Fitting two helices to a mixed greasy and polar surface

The target is an acyloxyacyl hydrolase from Rhodospirillaceae bacterium, and its binding site poses a chemical problem. Greasy strand residues ask for water-repelling side chains, yet polar and charged groups lie among and beside them. A binder must cover the first without stranding the second. The binder here is a 91-residue minibinder that meets the site with two helices. No measurements were made: the structures and the effects on binding are all computed predictions.

Target sequence: MAVCSVAAAPVAAEEDPPFLSIRGGGFDVNDDETTAVFGVEYRSDYKDLYLAPMVGGFVTAEGGLYGYAGVFLDVNLGERVVVRPSFSVGAFSNGGGKDLGGVVEFRSAISVAWRFDDRSRLGLEISHLSNAGIYDSNPGTENITLNYSIPIDHLF

Starting design: DEEEIEELKIQIEILYLFIKIFFAPDLPSIINKIKKKKKKGDDDDDDEIKSIIKSGIIFLITLLILLLAIDALKEQIEELEEERRRRRRRQ

In the starting model, Ile10, Ile14, Leu15 and Phe18 on the binder's helix 1 cover target residues Tyr50, Leu51, Leu73, Val75 and Pro85. On helix 2, Ile65 and Leu66 meet the target's Ile110, while Ser51 and Lys54 face its acidic loop at Asn30, Asp31 and Asp32. Farther along helix 1, Pro25 and Asp26 lie near the target's Ala132, His128 and Ser130. Each mutant below carries one mutation and is compared with the best design so far.

1. Q: Serine 55 to proline puts a rigid side chain into helix 2 of the binder. What follows?
A: Predicted affinity is lower, and the starting design remains the best so far. Ser55 hydrogen-bonds to the target's Glu142; Pro55 has only a slight contact with Asn30. Hydrogen bonds from the binder's Ser29 to the Asn138 backbone and from Ser51 to the Asn30 backbone also disappear. A likely reason is that proline fits poorly within a helix, so the harm spreads beyond one side chain.

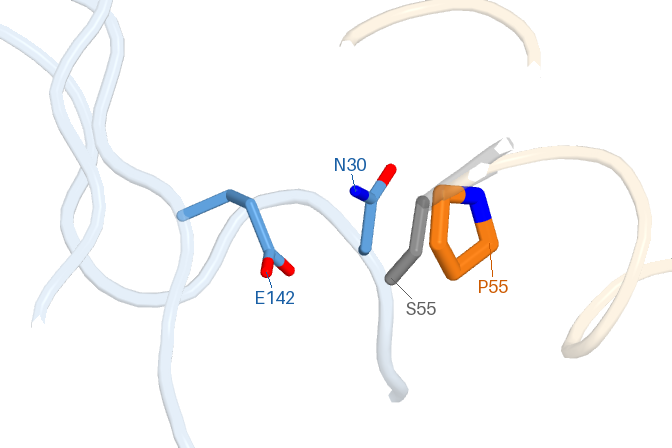
Close-up of serine 55 to proline, with the old side chain in gray, the new one in orange and target residues Asn30 and Glu142 in blue. Only one of the repeated predictions is pictured each time, with dashes for its possible hydrogen bonds; a bond that most other predictions lack is treated as absent in the text.

2. Q: Alanine 72 to phenylalanine swaps a tiny side chain on helix 2 for a large aromatic one. Does the added bulk matter?
A: The modelled interface is essentially unchanged, so Ala72 stays. Both side chains touch the target's Leu77. With Phe72, the binder's Ile65 also reaches Val83 and Leu66 reaches Pro85, but these extra contacts bring no predicted gain. The contacts alone don't say why.

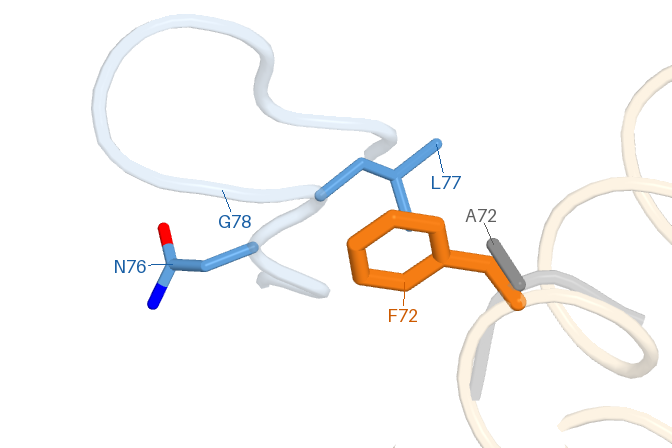
Close-up of alanine 72 to phenylalanine, with target residues Asn76, Leu77 and Gly78.

3. Q: Isoleucine 58 to lysine replaces a greasy side chain on helix 2 with a positively charged one. How does the mutant compare?
A: The modelled interface deteriorates, and the mutation is not kept. Ile58 rests against the target's Glu142, and so does Lys58. Opposite charges might be expected to help, but no salt bridge appears in the model. The loss probably reflects the cost of putting a charge where a greasy side chain had been.

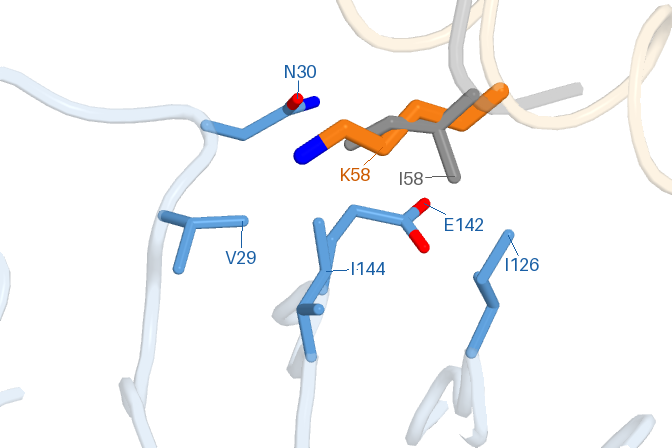
Close-up of isoleucine 58 to lysine, with target residues Val29, Asn30, Ile126, Glu142 and Ile144.

4. Q: Glutamine 11 to alanine trims a long polar side chain on helix 1 to a single methyl group. What is the effect?
A: Predicted affinity is much lower, a large drop, and Gln11 is retained. Gln11 lies against the target's Leu73, whereas Ala11 only grazes it. The binder's Phe18 gains a contact with Phe87, which evidently does not make up the difference. The simplest inference is that alanine is too small to fill the space beside Leu73.

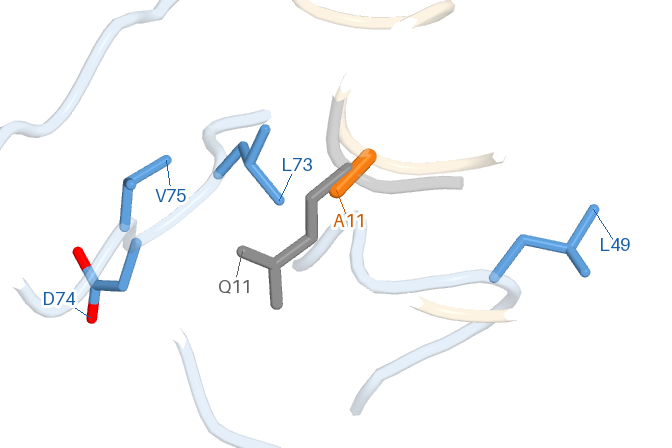
Close-up of glutamine 11 to alanine, with target residues Leu49, Leu73, Asp74 and Val75.

5. Q: Phenylalanine 22 to leucine keeps a greasy side chain on helix 1 but removes its ring. Is the ring needed?
A: Predicted affinity stays about level, so the best design so far does not change. Phe22 covers the target's Pro85, Ser86, Ser108 and Ala109, while Leu22 keeps only a light touch on Ser108. Elsewhere, the binder's Ser51 gains a hydrogen bond to Asn30, and Ser55 trades its hydrogen bond to Glu142 for simple contact. Such a loss of contact at position 22 would suggest a weaker mutant; the contacts do not explain the tie.

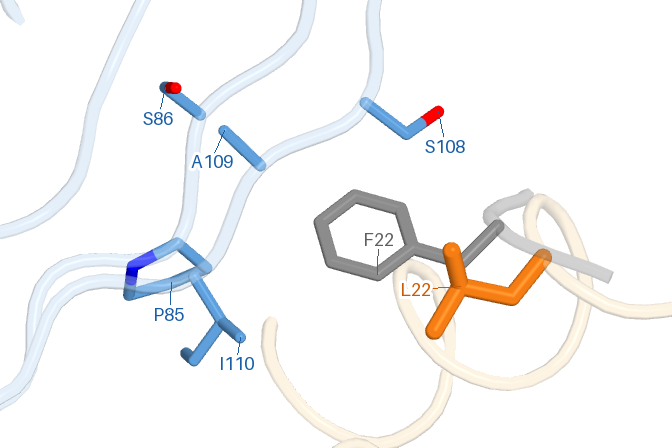
Close-up of phenylalanine 22 to leucine, with target residues Pro85, Ser86, Ser108, Ala109 and Ile110.

6. Q: Proline 25 to histidine gives helix 1 an aromatic ring that can also hydrogen-bond. What does the site make of it?
A: The modelled interface improves, and this mutant becomes the best design so far. Pro25 touches only the target's Ala132. His25 lies against Phe87, Phe106, Arg107, His128, Leu129 and Ser130, and hydrogen-bonds to Ser108 and to the backbones of Phe106 and Ser130. Around it, Asp26 exchanges hydrogen bonds to His128 and Ser130 for one to Ser108, and Ser29 moves its own from the Asn138 backbone to His128. Histidine probably suits this spot because it is both aromatic and polar, as its surroundings are.

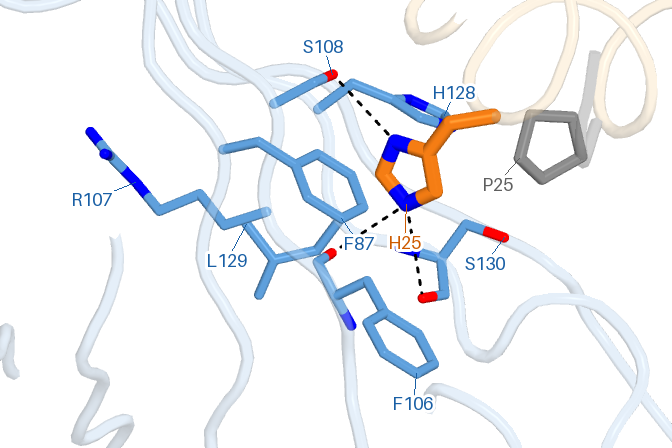
Close-up of proline 25 to histidine, with target residues Phe87, Phe106, Arg107, Ser108, His128, Leu129 and Ser130.

7. Q: With His25 in place, serine 55 to alanine removes a hydroxyl group from helix 2. Is it missed?
A: There is no clear change in predicted affinity, and Ser55 stays. In the current best design Ser55 hydrogen-bonds to the target's Asn30; Ala55 instead touches Glu142. The binder's Ser51 picks up a hydrogen bond to Asn30, which may offset the one lost, while His25 loses its contact with Leu129. Unlike proline at this position, alanine is at ease in a helix.

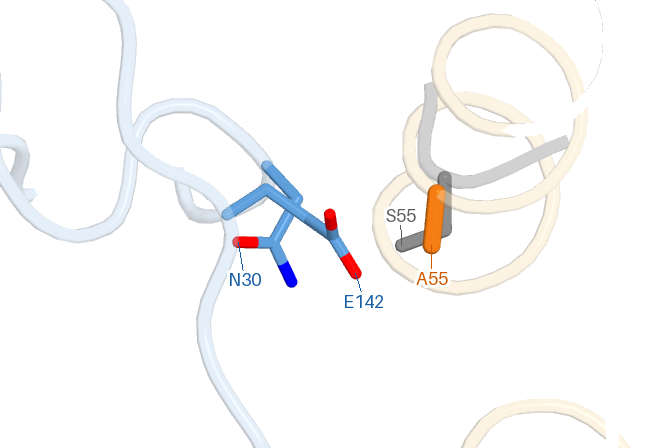
Close-up of serine 55 to alanine, with target residues Asn30 and Glu142.

8. Q: Aspartate 47 to lysine reverses the charge at the start of helix 2. Does the reversal register?
A: The modelled interface comes out about even, so Asp47 is kept. Asp47 sits near the target's Asp32, two negative charges close together. Lys47 rests against Asp32 with the opposite charge, which ought to be friendlier, yet no salt bridge is seen and no gain is predicted. The contacts leave that unexplained.

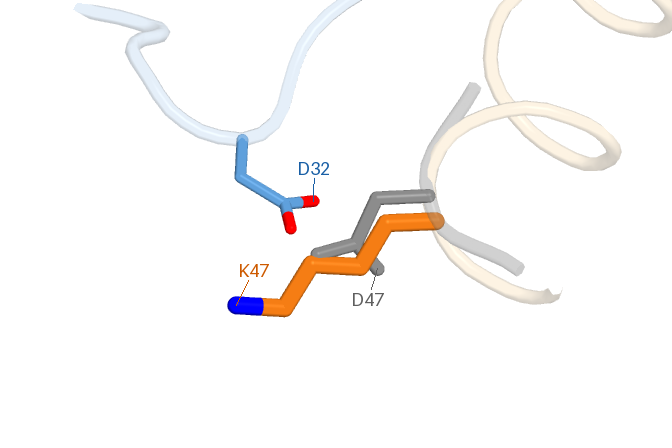
Close-up of aspartate 47 to lysine, with target residue Asp32.

9. Q: Isoleucine 21 to methionine exchanges a branched greasy side chain on helix 1 for a longer, flexible one. Does shape count here?
A: Predicted affinity is much the same, and the best design so far keeps Ile21. Either side chain meets the target's Phe87, and no other contact changes. Since both are greasy and similar in size, they probably serve this aromatic neighbor about equally well.

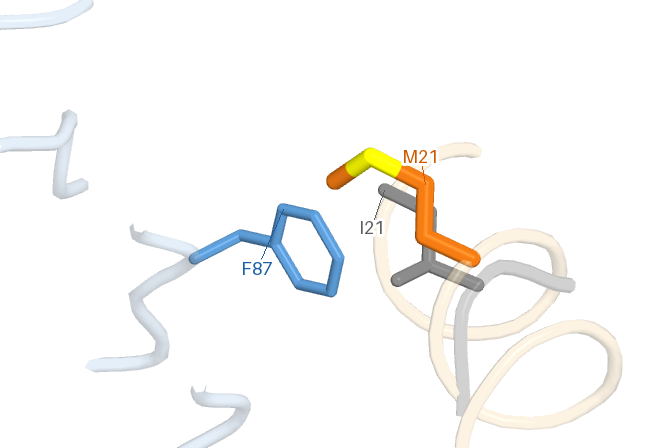
Close-up of isoleucine 21 to methionine, with target residue Phe87.

10. Q: Isoleucine 65 to valine shortens a greasy side chain on helix 2 by one carbon. What does that do?
A: The modelled interface holds steady, and Ile65 remains. Ile65 touches the target's Ile110 and Val112; Val65 touches both and Val83 as well. The change in size is small and the greasy character is the same, which may be why little happens.

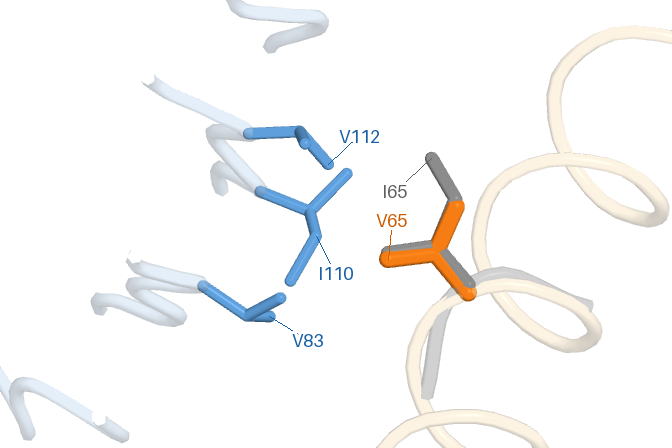
Close-up of isoleucine 65 to valine, with target residues Val83, Ile110 and Val112.

11. Q: Leucine 66 to isoleucine, also on helix 2, only moves a branch along the side chain. Can so subtle a mutation matter?
A: Predicted affinity is roughly unchanged, and Leu66 is retained, though the contacts do shift. Leu66 meets the target's Pro85 and Ile110, whereas Ile66 has no lasting contact with the target. Meanwhile, the binder's Ile61 gains one with Ile126. That new greasy contact may compensate, but the model does not prove it.

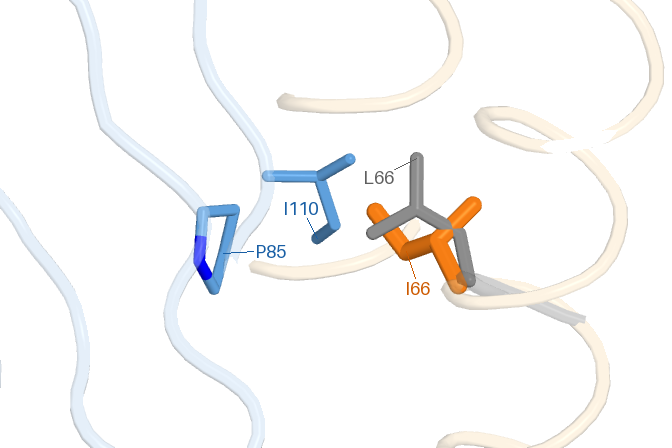
Close-up of leucine 66 to isoleucine, with target residues Pro85 and Ile110.

12. Q: Aspartate 26 to tyrosine replaces a small negative side chain on helix 1, next to His25, with a large aromatic one. Where does this lead?
A: Predicted affinity is higher, and this mutant, which retains His25, becomes the best design so far. Asp26 touches the target's His128 and hydrogen-bonds to Ser108. Tyr26 gives up that hydrogen bond but touches both His128 and Glu142. Nearby, His25 now hydrogen-bonds to Ser130 through its side chain and its own backbone, though it loses Leu129; Phe22 gains Ser86, and Ser29 loses its hydrogen bond to His128. The larger aromatic side chain probably helps by covering more of the target.

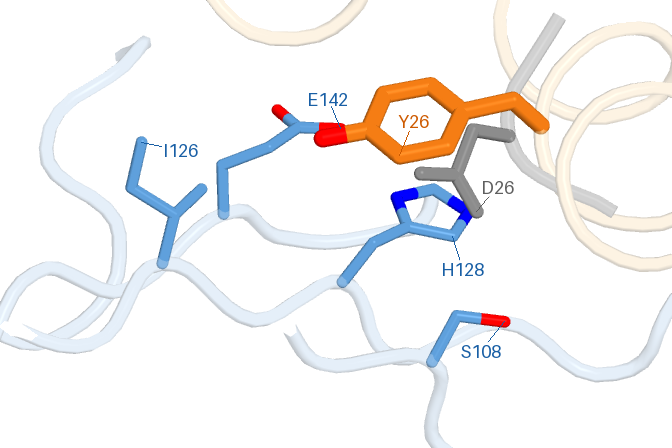
Close-up of aspartate 26 to tyrosine, with target residues Ser108, Ile126, His128 and Glu142.

13. Q: Glutamate 7 to methionine trades a negative charge near the start of helix 1 for a greasy side chain. Is the charge important?
A: The modelled interface neither gains nor loses appreciably, so Glu7 stays. Both side chains lie against the target's Tyr50. Elsewhere, Ser51 gains a hydrogen bond to Asn30 and Ser55 a contact with Glu142, while Tyr26 loses its contact with Glu142. Similar reach over Tyr50 may be what keeps the two level.

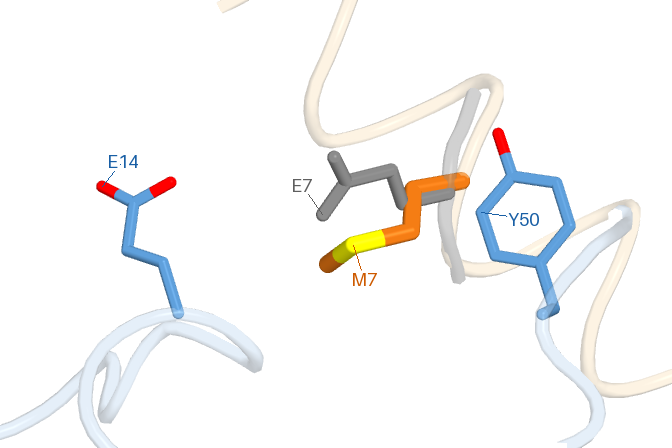
Close-up of glutamate 7 to methionine, with target residues Glu14 and Tyr50.

14. Q: Glutamine 11 to isoleucine returns to a position on helix 1 already tried with alanine, this time with a bulky greasy side chain. How does it fare?
A: Predicted affinity is about equal, and Gln11 is kept. Gln11 touches the target's Leu73; Ile11 touches Tyr50 instead. Isoleucine is far larger than alanine, so the likely inference is that position 11 needs bulk more than it needs polarity.

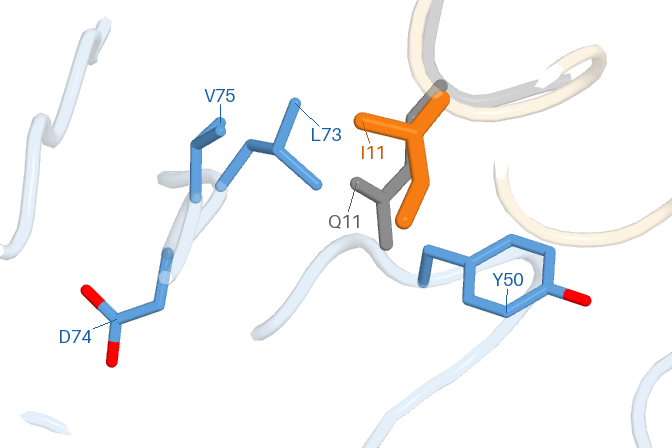
Close-up of glutamine 11 to isoleucine, with target residues Tyr50, Leu73, Asp74 and Val75.

15. Q: Isoleucine 58 to leucine revisits another position, on helix 2, now with a greasy side chain in place of lysine's charge. What changes?
A: The modelled interface is on a par with that of the best design so far, and Ile58 remains. Ile58 touches the target's Glu142; Leu58 touches Glu142 and Ile126, and the binder's Ile61 also reaches Ile126. These added contacts bring no predicted gain, but the greasy character that lysine lacks is preserved.

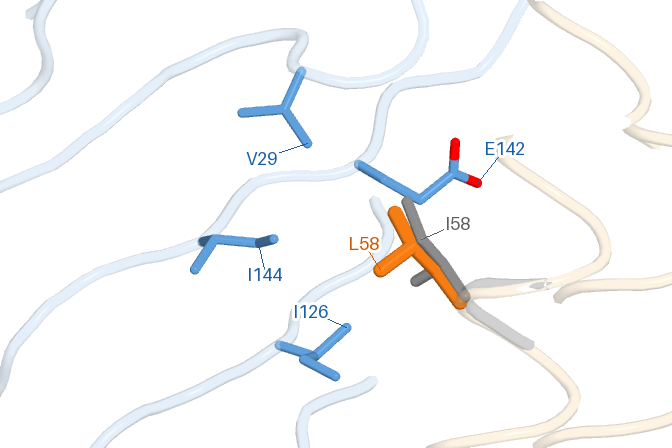
Close-up of isoleucine 58 to leucine, with target residues Val29, Ile126, Glu142 and Ile144.

The best design overall is the starting design with two mutations, proline 25 to histidine and aspartate 26 to tyrosine. It is predicted to bind better than the start, and its modelled interface is confident.

Final design: DEEEIEELKIQIEILYLFIKIFFAHYLPSIINKIKKKKKKGDDDDDDEIKSIIKSGIIFLITLLILLLAIDALKEQIEELEEERRRRRRRQ

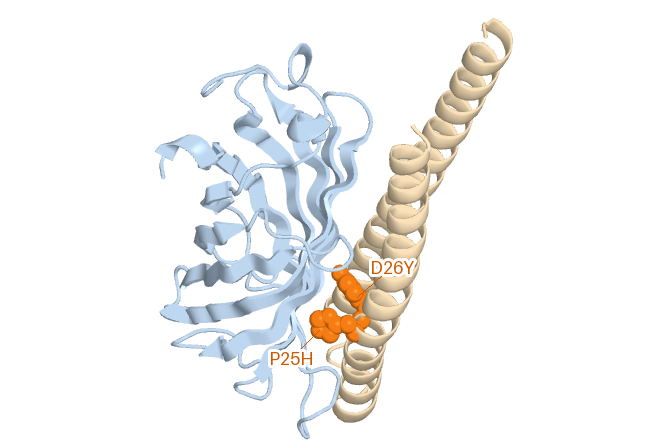
The whole final complex, with the target in pale blue, the binder in pale orange and the side chains that differ from the start as orange spheres.

What does this target want from a binder? The predictions favor aromatic side chains at positions 25 and 26 of helix 1. Histidine at 25 can both cover and hydrogen-bond to the mixed surface around Phe106, Ser108 and Ser130, and tyrosine at 26 reaches His128 and Glu142. No other replacements were tried at these two positions, so other aromatics remain untested.

At position 11, beside Leu73 and Tyr50, the predictions favor a side chain with bulk, either glutamine or isoleucine, and warn strongly against alanine. At position 58, near Glu142, they favor a greasy side chain, isoleucine or leucine, over lysine. At position 55, serine and alanine do equally well, while proline is best avoided.

Other positions look tolerant of the mutations tried. Isoleucine or methionine serves at 21 against Phe87, and isoleucine or valine at 65 against Ile110 and Val112. Leucine and isoleucine tie at 66, as do phenylalanine and leucine at 22 and alanine and phenylalanine at 72, even where contacts shift. Glutamate and methionine are level at 7, and reversing the charge at 47, near Asp32, earns nothing. Counting contacts is therefore not enough: several mutants gain or lose them with no predicted effect.